Editing a nanobody against a death-on-curing family toxin

A phenylalanine, directly after two acidic residues in a helix, marks this binding site on a type II toxin-antitoxin system death-on-curing family toxin from an Acidobacteriota bacterium. The binder is a 121-residue nanobody. All complexes here are modelled and all outcomes predicted, not measured.

Target: MAEFSYVTVAEAMEMHRLLIDEFGGMHGLRDRGLLEAAIYRPQNGYYDDLIHEAAALMESMAKNHAFLDGNKRISFAVTDTFLRLNGQYLEVEPLTAHQFITNAIGKREFRVRQIREWLSGIAQPVRE

Starting binder: EVQLVESGGGLVQAGGSLRLSCAASGRTSSIDAMGWFRQAPGKERTFVARIEWESGTTYYADSVKGRFTISRDNAKNTVYLQMNSLKPEDTAIYYCAAYTVLSEFLVRFYWGQGTQVTVSS

Here is the predicted structure of the unmutated complex.
């Protein structure tokens, strides 16, 4: 059975710490259980493929509010890392990615289906 | 793309030392930090140490503080992990990681393939 490689709770926490160190905001978890729920969501067997799992991961990382700050930032970083672990990456300008996430959340359109469509349009095979 | 190659793993007796190396190649000018994670049998990958590339600031997991030292050679794009006073619980596959900050909002991680460290009593 083809098993994907997944971002771990420890990796997500370290990525978040790096993001806050570099860009500001408040360090720390609000709730470890919410982070675990987001990280393990793609692994529950419900999703059809890698991009579908990535969309679920991205939605939960952004919306579960596991961290005190930077939940939108970490949602993209973790999702990109997840895809890269599995042979793909997101080919998109960073500002454009941020604008998609912010606009979709503001319009209450940041849901698995919409995220999946967006990711499908920008995911590319890793050349190396 | 950034490629990472680890070396220096092996079998060592408890109380002994090993030094791991990880050389980065490719688009290395974008690397902002490098570090090490490890994965013990049957467990998830956990953080060991990280070094910020420009500042040299280091971070360690509590379980390795005082025993492990991370360092870098910027000219060679290489990070080192000096592991002293090794214990059987340090047995794991050790993975090198590189961190690239693409923008204010985007970070990418790159992983090596890992090198086995086995500590026998």

Numbering is sequential along each chain, and residues belong to the binder unless marked as the target's. Each design is made from and compared with the reference, the best binder so far.

1. Q: For predicted binding, is V107L an upgrade or a downgrade? A: Neither; a sideways move, so the reference stays. V107, in CDR3, rests against target L19. The longer leucine leaves the binder without a reliable pose, so contacts cannot explain the tie.

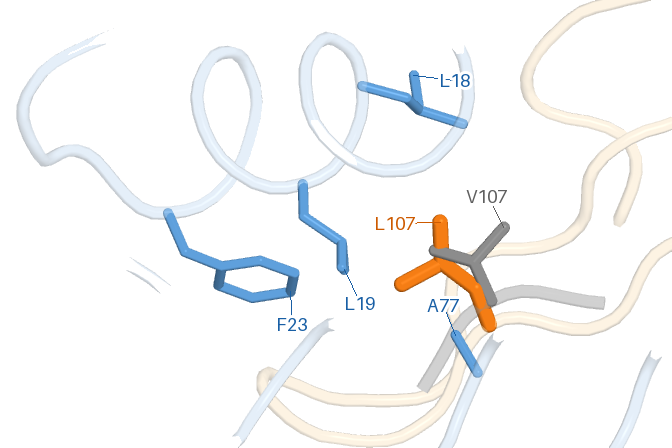
V107L beside target L18, L19, F23 and A77, with the old side chain gray, the new one orange and target residues blue. The close-ups each come from a single predicted structure, whose polar contacts are dashed; the text goes by what most predictions agree on, which may be fewer bonds.

2. Q: True or false: S103E/R108Y/Y110E would boost predicted affinity. A: False; it goes down, and the edits are dropped. In the reference's CDR3, S103 touches target P94, R108 forms a salt bridge with target D80, and Y110 lies against target R84. The variant cannot be placed with confidence. Removing a positive charge while adding acids may be unfavorable near target D80, but no single edit can be blamed.

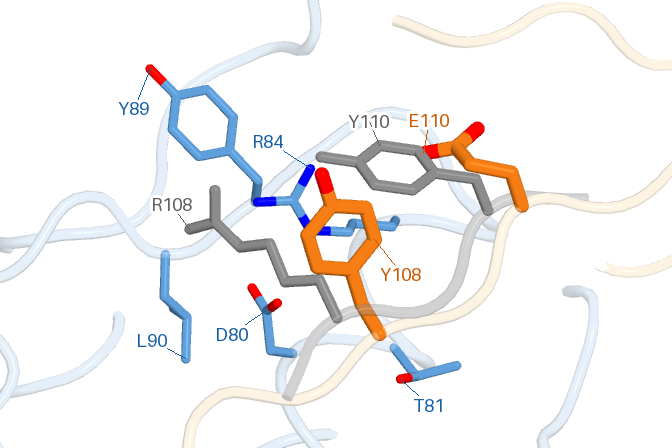
R108Y/Y110E with target D80, T81, R84, Y89 and L90.

3. Q: Would F105G tighten or loosen the modelled grip? A: Tighten it, and this becomes the reference. The CDR3 phenylalanine lies against target R73 and H98. Glycine instead hydrogen-bonds through its backbone to target R73, while binder E104 gains contact with target P94, L95 and H98. Losing the ring may let the loop settle closer.

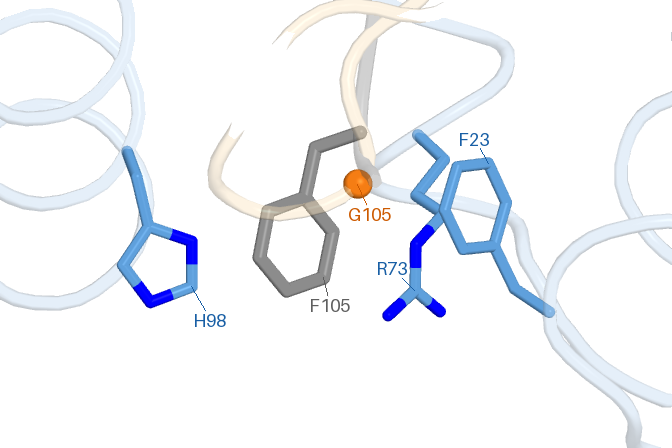
F105G with target F23, R73 and H98.

4. Q: Verdict on Y59K/Y110K? A: Strongly detrimental to predicted binding; neither edit is kept. Y59 in CDR2 only grazes target D21, while Y110 leans on target R84. The variant has no dependable pose. Lysine at 110 might repel that arginine, though the two edits' effects cannot be separated.

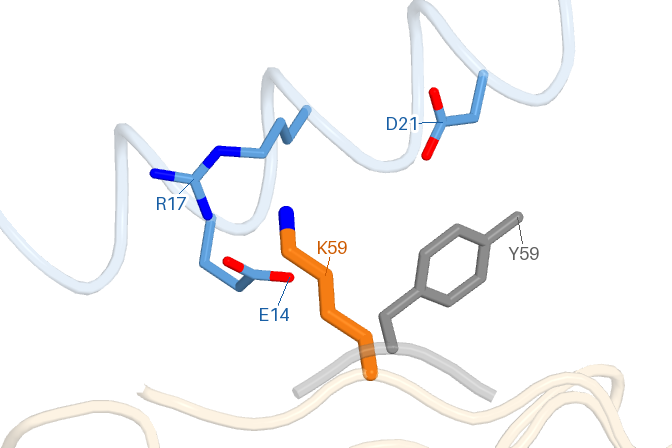
Y59K with target E14, R17 and D21.

5. Q: What happens to binding when the reference, now with G105, carries V107L? A: Predicted binding improves, and the edit is kept. Leucine touches target L19 and F23 just as valine does, and binder L106 gains contact with target R73. The same edit is neutral alongside F105, so glycine may give the loop room to use a longer hydrophobic side chain.

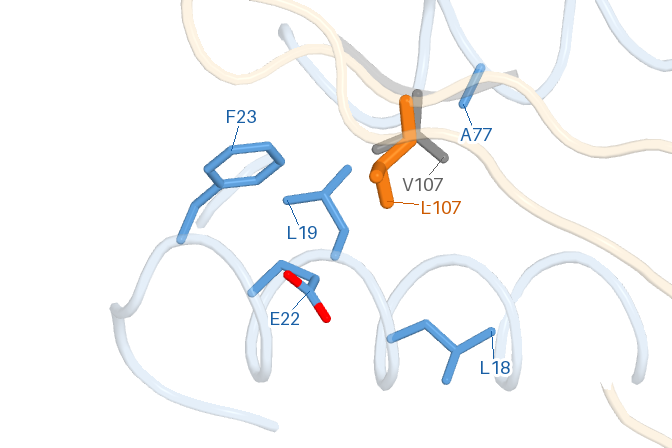
V107L with target L18, L19, E22, F23 and A77.

6. Q: Is predicted binding better after V101T, or not? A: Not better; about unchanged, and the reference stands. V101 in CDR3 meets target E22 and F23. Threonine, similarly shaped but polar, retains only the contact with target F23, which may be the one that matters more.

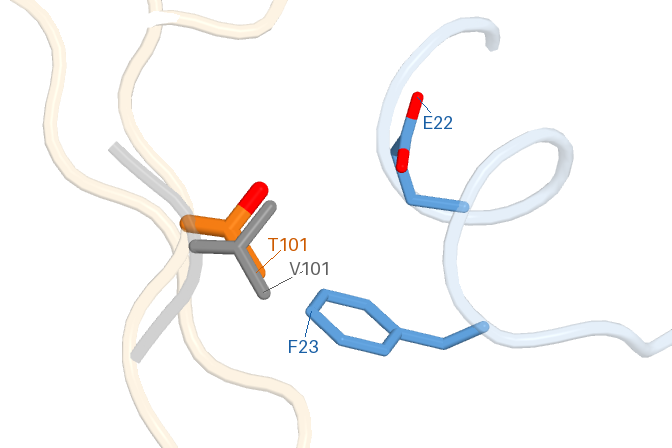
V101T with target E22 and F23.

7. Q: Is L106I/F109H an upgrade or a downgrade for computed binding? A: An upgrade, and both CDR3 edits carry forward. Isoleucine keeps leucine's contacts with target F76 and P94 but leaves target R73. At 109, the more polar histidine stays on target M15 and trades target L18 and A77 for target T81. Framework E44 and R45 gain hydrogen bonds to target Y40 and the target Y6 backbone, respectively, while G105 loses its bond. The binder seems to reseat, and neither edit earns the credit alone.

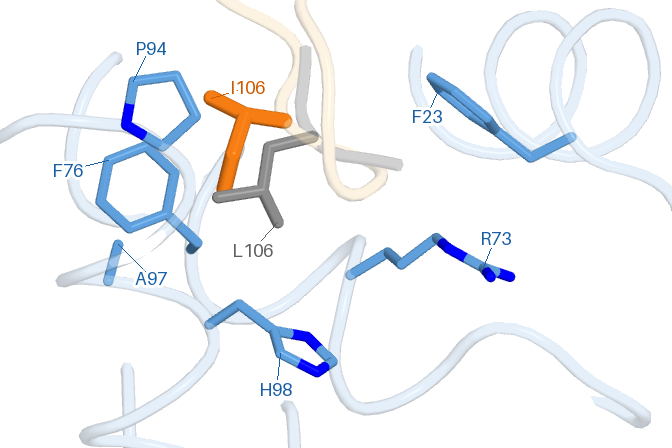
L106I with target R73, F76, P94 and nearby residues.

8. Q: True or false: R50Y would raise expected affinity. A: False; it falls sharply, so R50 stays. This CDR2 arginine forms salt bridges with target E14 and D21, despite lying near target R17. Tyrosine touches target E14 and L18, but a neutral ring apparently cannot replace the charge pairing.

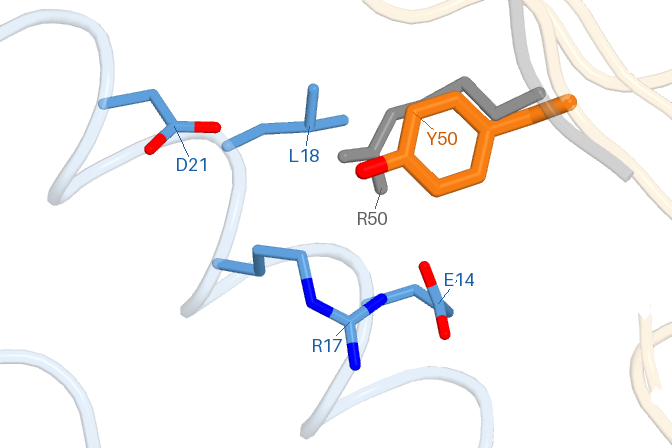
R50Y with target E14, R17, L18 and D21.

9. Q: Would V101F tighten or loosen the predicted hold? A: Tighten it, giving a new reference. Phenylalanine keeps valine's contacts with target E22 and F23 and reaches target L18, which binder L107 gives up. The larger ring probably covers this mostly hydrophobic helix face better.

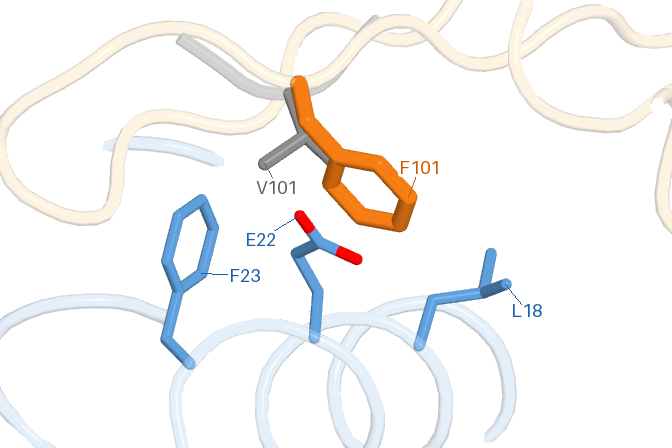
V101F with target L18, E22 and F23.

10. Q: Verdict on R108I? A: Highly detrimental in the prediction, so the reference holds. R108 pairs with target D80 and hydrogen-bonds to the backbone of target L90, although it sits near the like-charged target R84. An isoleucine side chain can make neither bond, and the variant's placement is uncertain. In this version of the loop, nothing seems to offset the loss.

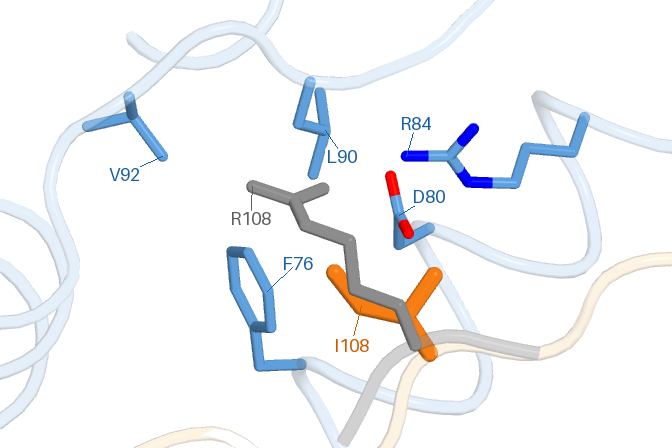
R108I laid onto the reference's pose, with target F76, D80, R84, L90 and V92.

11. Q: What happens when the binder carries I106M? A: Predicted binding deteriorates greatly, and the edit is discarded. I106 nestles against target F76 and P94. Methionine yields no trustworthy pose; perhaps its long, flexible chain suits this spot less than a compact, branched one.

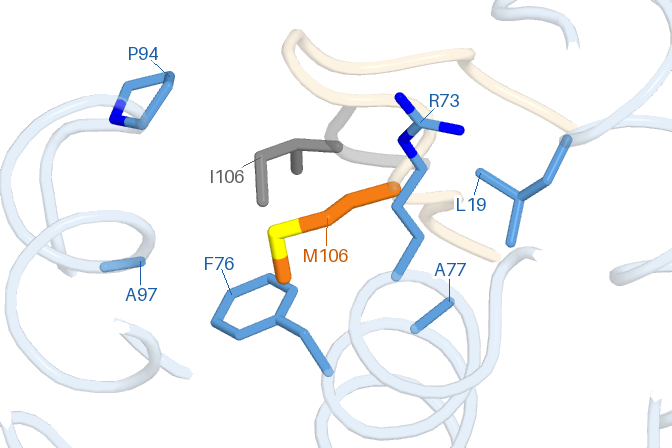
I106M laid onto the reference's pose, with target R73, F76, P94 and nearby residues.

12. Q: Is modelled binding better after L107F, or not? A: Not. It is far worse, and leucine stays. L107 contacts target M15, L19 and A77. Phenylalanine adds target L18, F23 and I74, but framework E44 loses its packing against target Y40, and R45 its hydrogen bonds to target Y6 and T8. The bulky ring may shift the binder at the framework's expense.

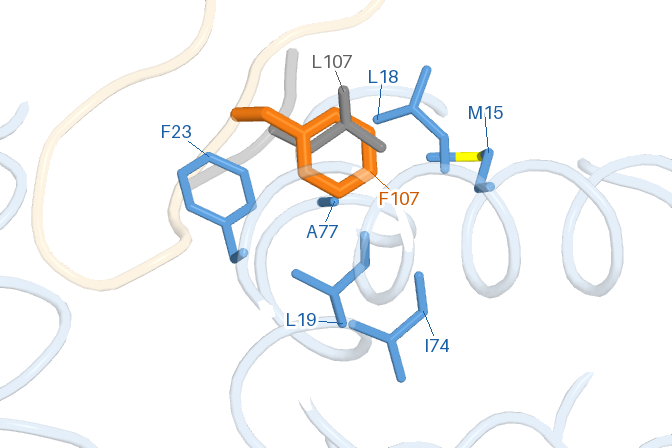
L107F with target M15, L18, L19, F23, I74 and A77.

13. Q: For predicted binding, is F101E an upgrade or a downgrade? A: A large downgrade, so F101 remains. The ring covers target L18, E22 and F23, whereas glutamate merely brushes target P94. Binder L102 and E104 also lose contact with target P94 and L95, respectively. Lost hydrophobic cover and repulsion from target E22 are plausible causes.

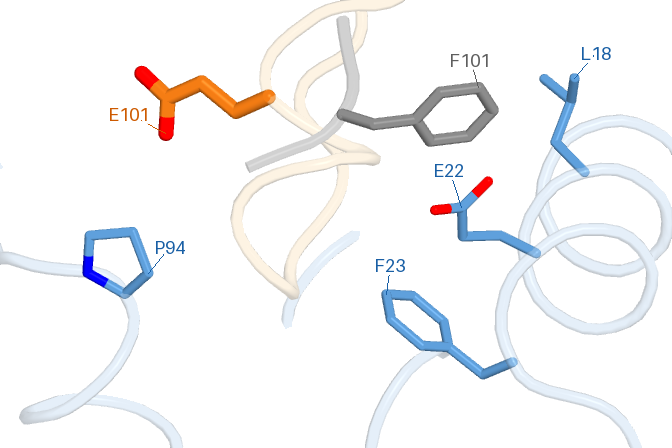
F101E with target L18, E22, F23 and P94.

14. Q: True or false: D32N/R108I/H109Y would boost computed affinity. A: True; it rises greatly, and all three edits enter the reference. Position 32 in CDR1 makes no lasting target contact before or after. I108 gives up arginine's bonds and its like-charge approach to target R84, and only skims target F76, D80 and R84. Y109 keeps target M15 but loses target T81. In the framework, R45 gains target L85, while F37 leaves target E11 and E14. These contacts do not explain so large a gain. Since R108I alone fares badly, one or both companions apparently change its effect.

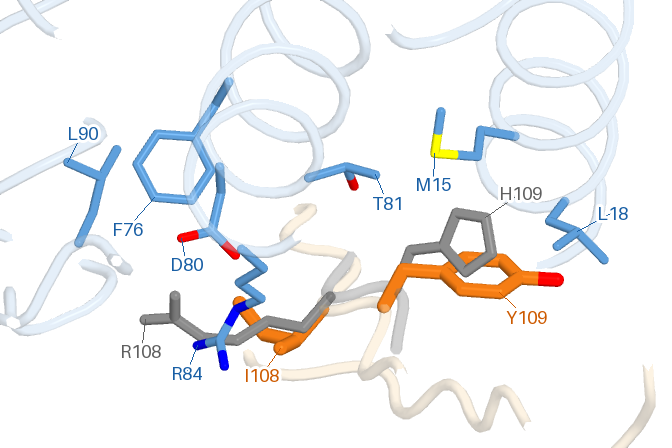
R108I/H109Y with target M15, F76, D80, T81, R84 and nearby residues.

15. Q: Verdict on G105A/L107I/I108V? A: Severely detrimental to expected binding; the reference is unchanged. G105 lightly touches target L19, F23 and R73, L107 sits against target M15, L19 and A77, and I108 makes only glancing contact. No convincing pose emerges for the variant. An added methyl at 105 or altered branching at 107 could disturb the loop, but no edit is isolated.

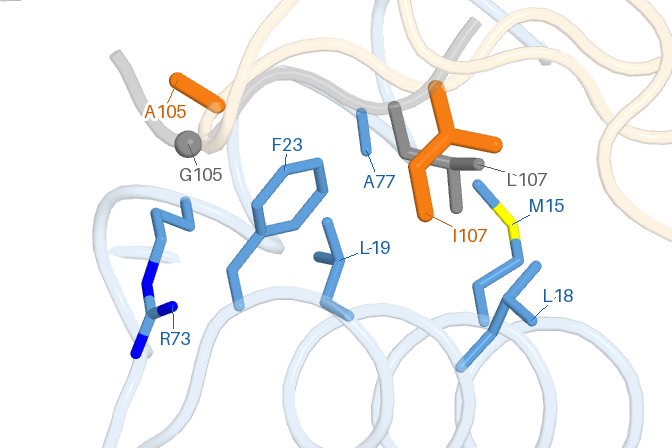
G105A/L107I with target M15, L18, L19, F23, R73 and A77.

Design 14 is the overall best, predicted to bind far better than the start, with a confidently modelled interface. It carries D32N/V101F/F105G/L106I/V107L/R108I/F109Y.

Final binder: EVQLVESGGGLVQAGGSLRLSCAASGRTSSINAMGWFRQAPGKERTFVARIEWESGTTYYADSVKGRFTISRDNAKNTVYLQMNSLKPEDTAIYYCAAYTFLSEGILIYYWGQGTQVTVSS

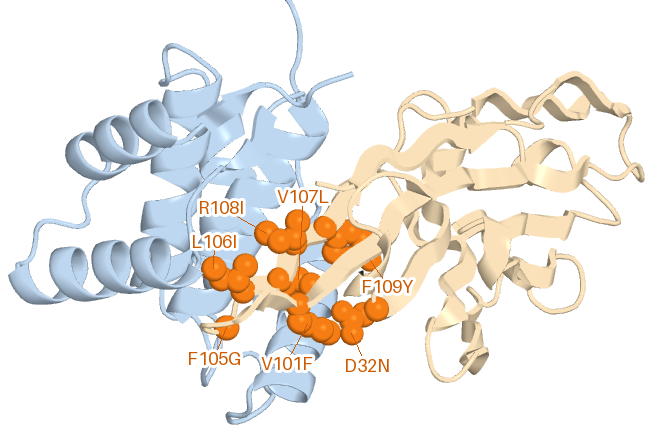
The whole final complex, target pale blue and binder pale orange, with side chains that differ from the start as orange spheres.

Against this target, the predictions favor a closely fitted, largely hydrophobic CDR3: an aromatic ring at 101 over target L18 and F23, glycine at 105, a branched aliphatic residue at 106 against target F76 and P94, leucine at 107 on target M15 and L19, and a ring at 109 on target M15. Beside it, arginines at 45 and 50 pair with target E11 and E14. The predictions disfavor glutamate at 101, methionine at 106, phenylalanine at 107 and tyrosine at 50. They favor isoleucine at 108 only in the company of D32N/H109Y, not as a lone edit.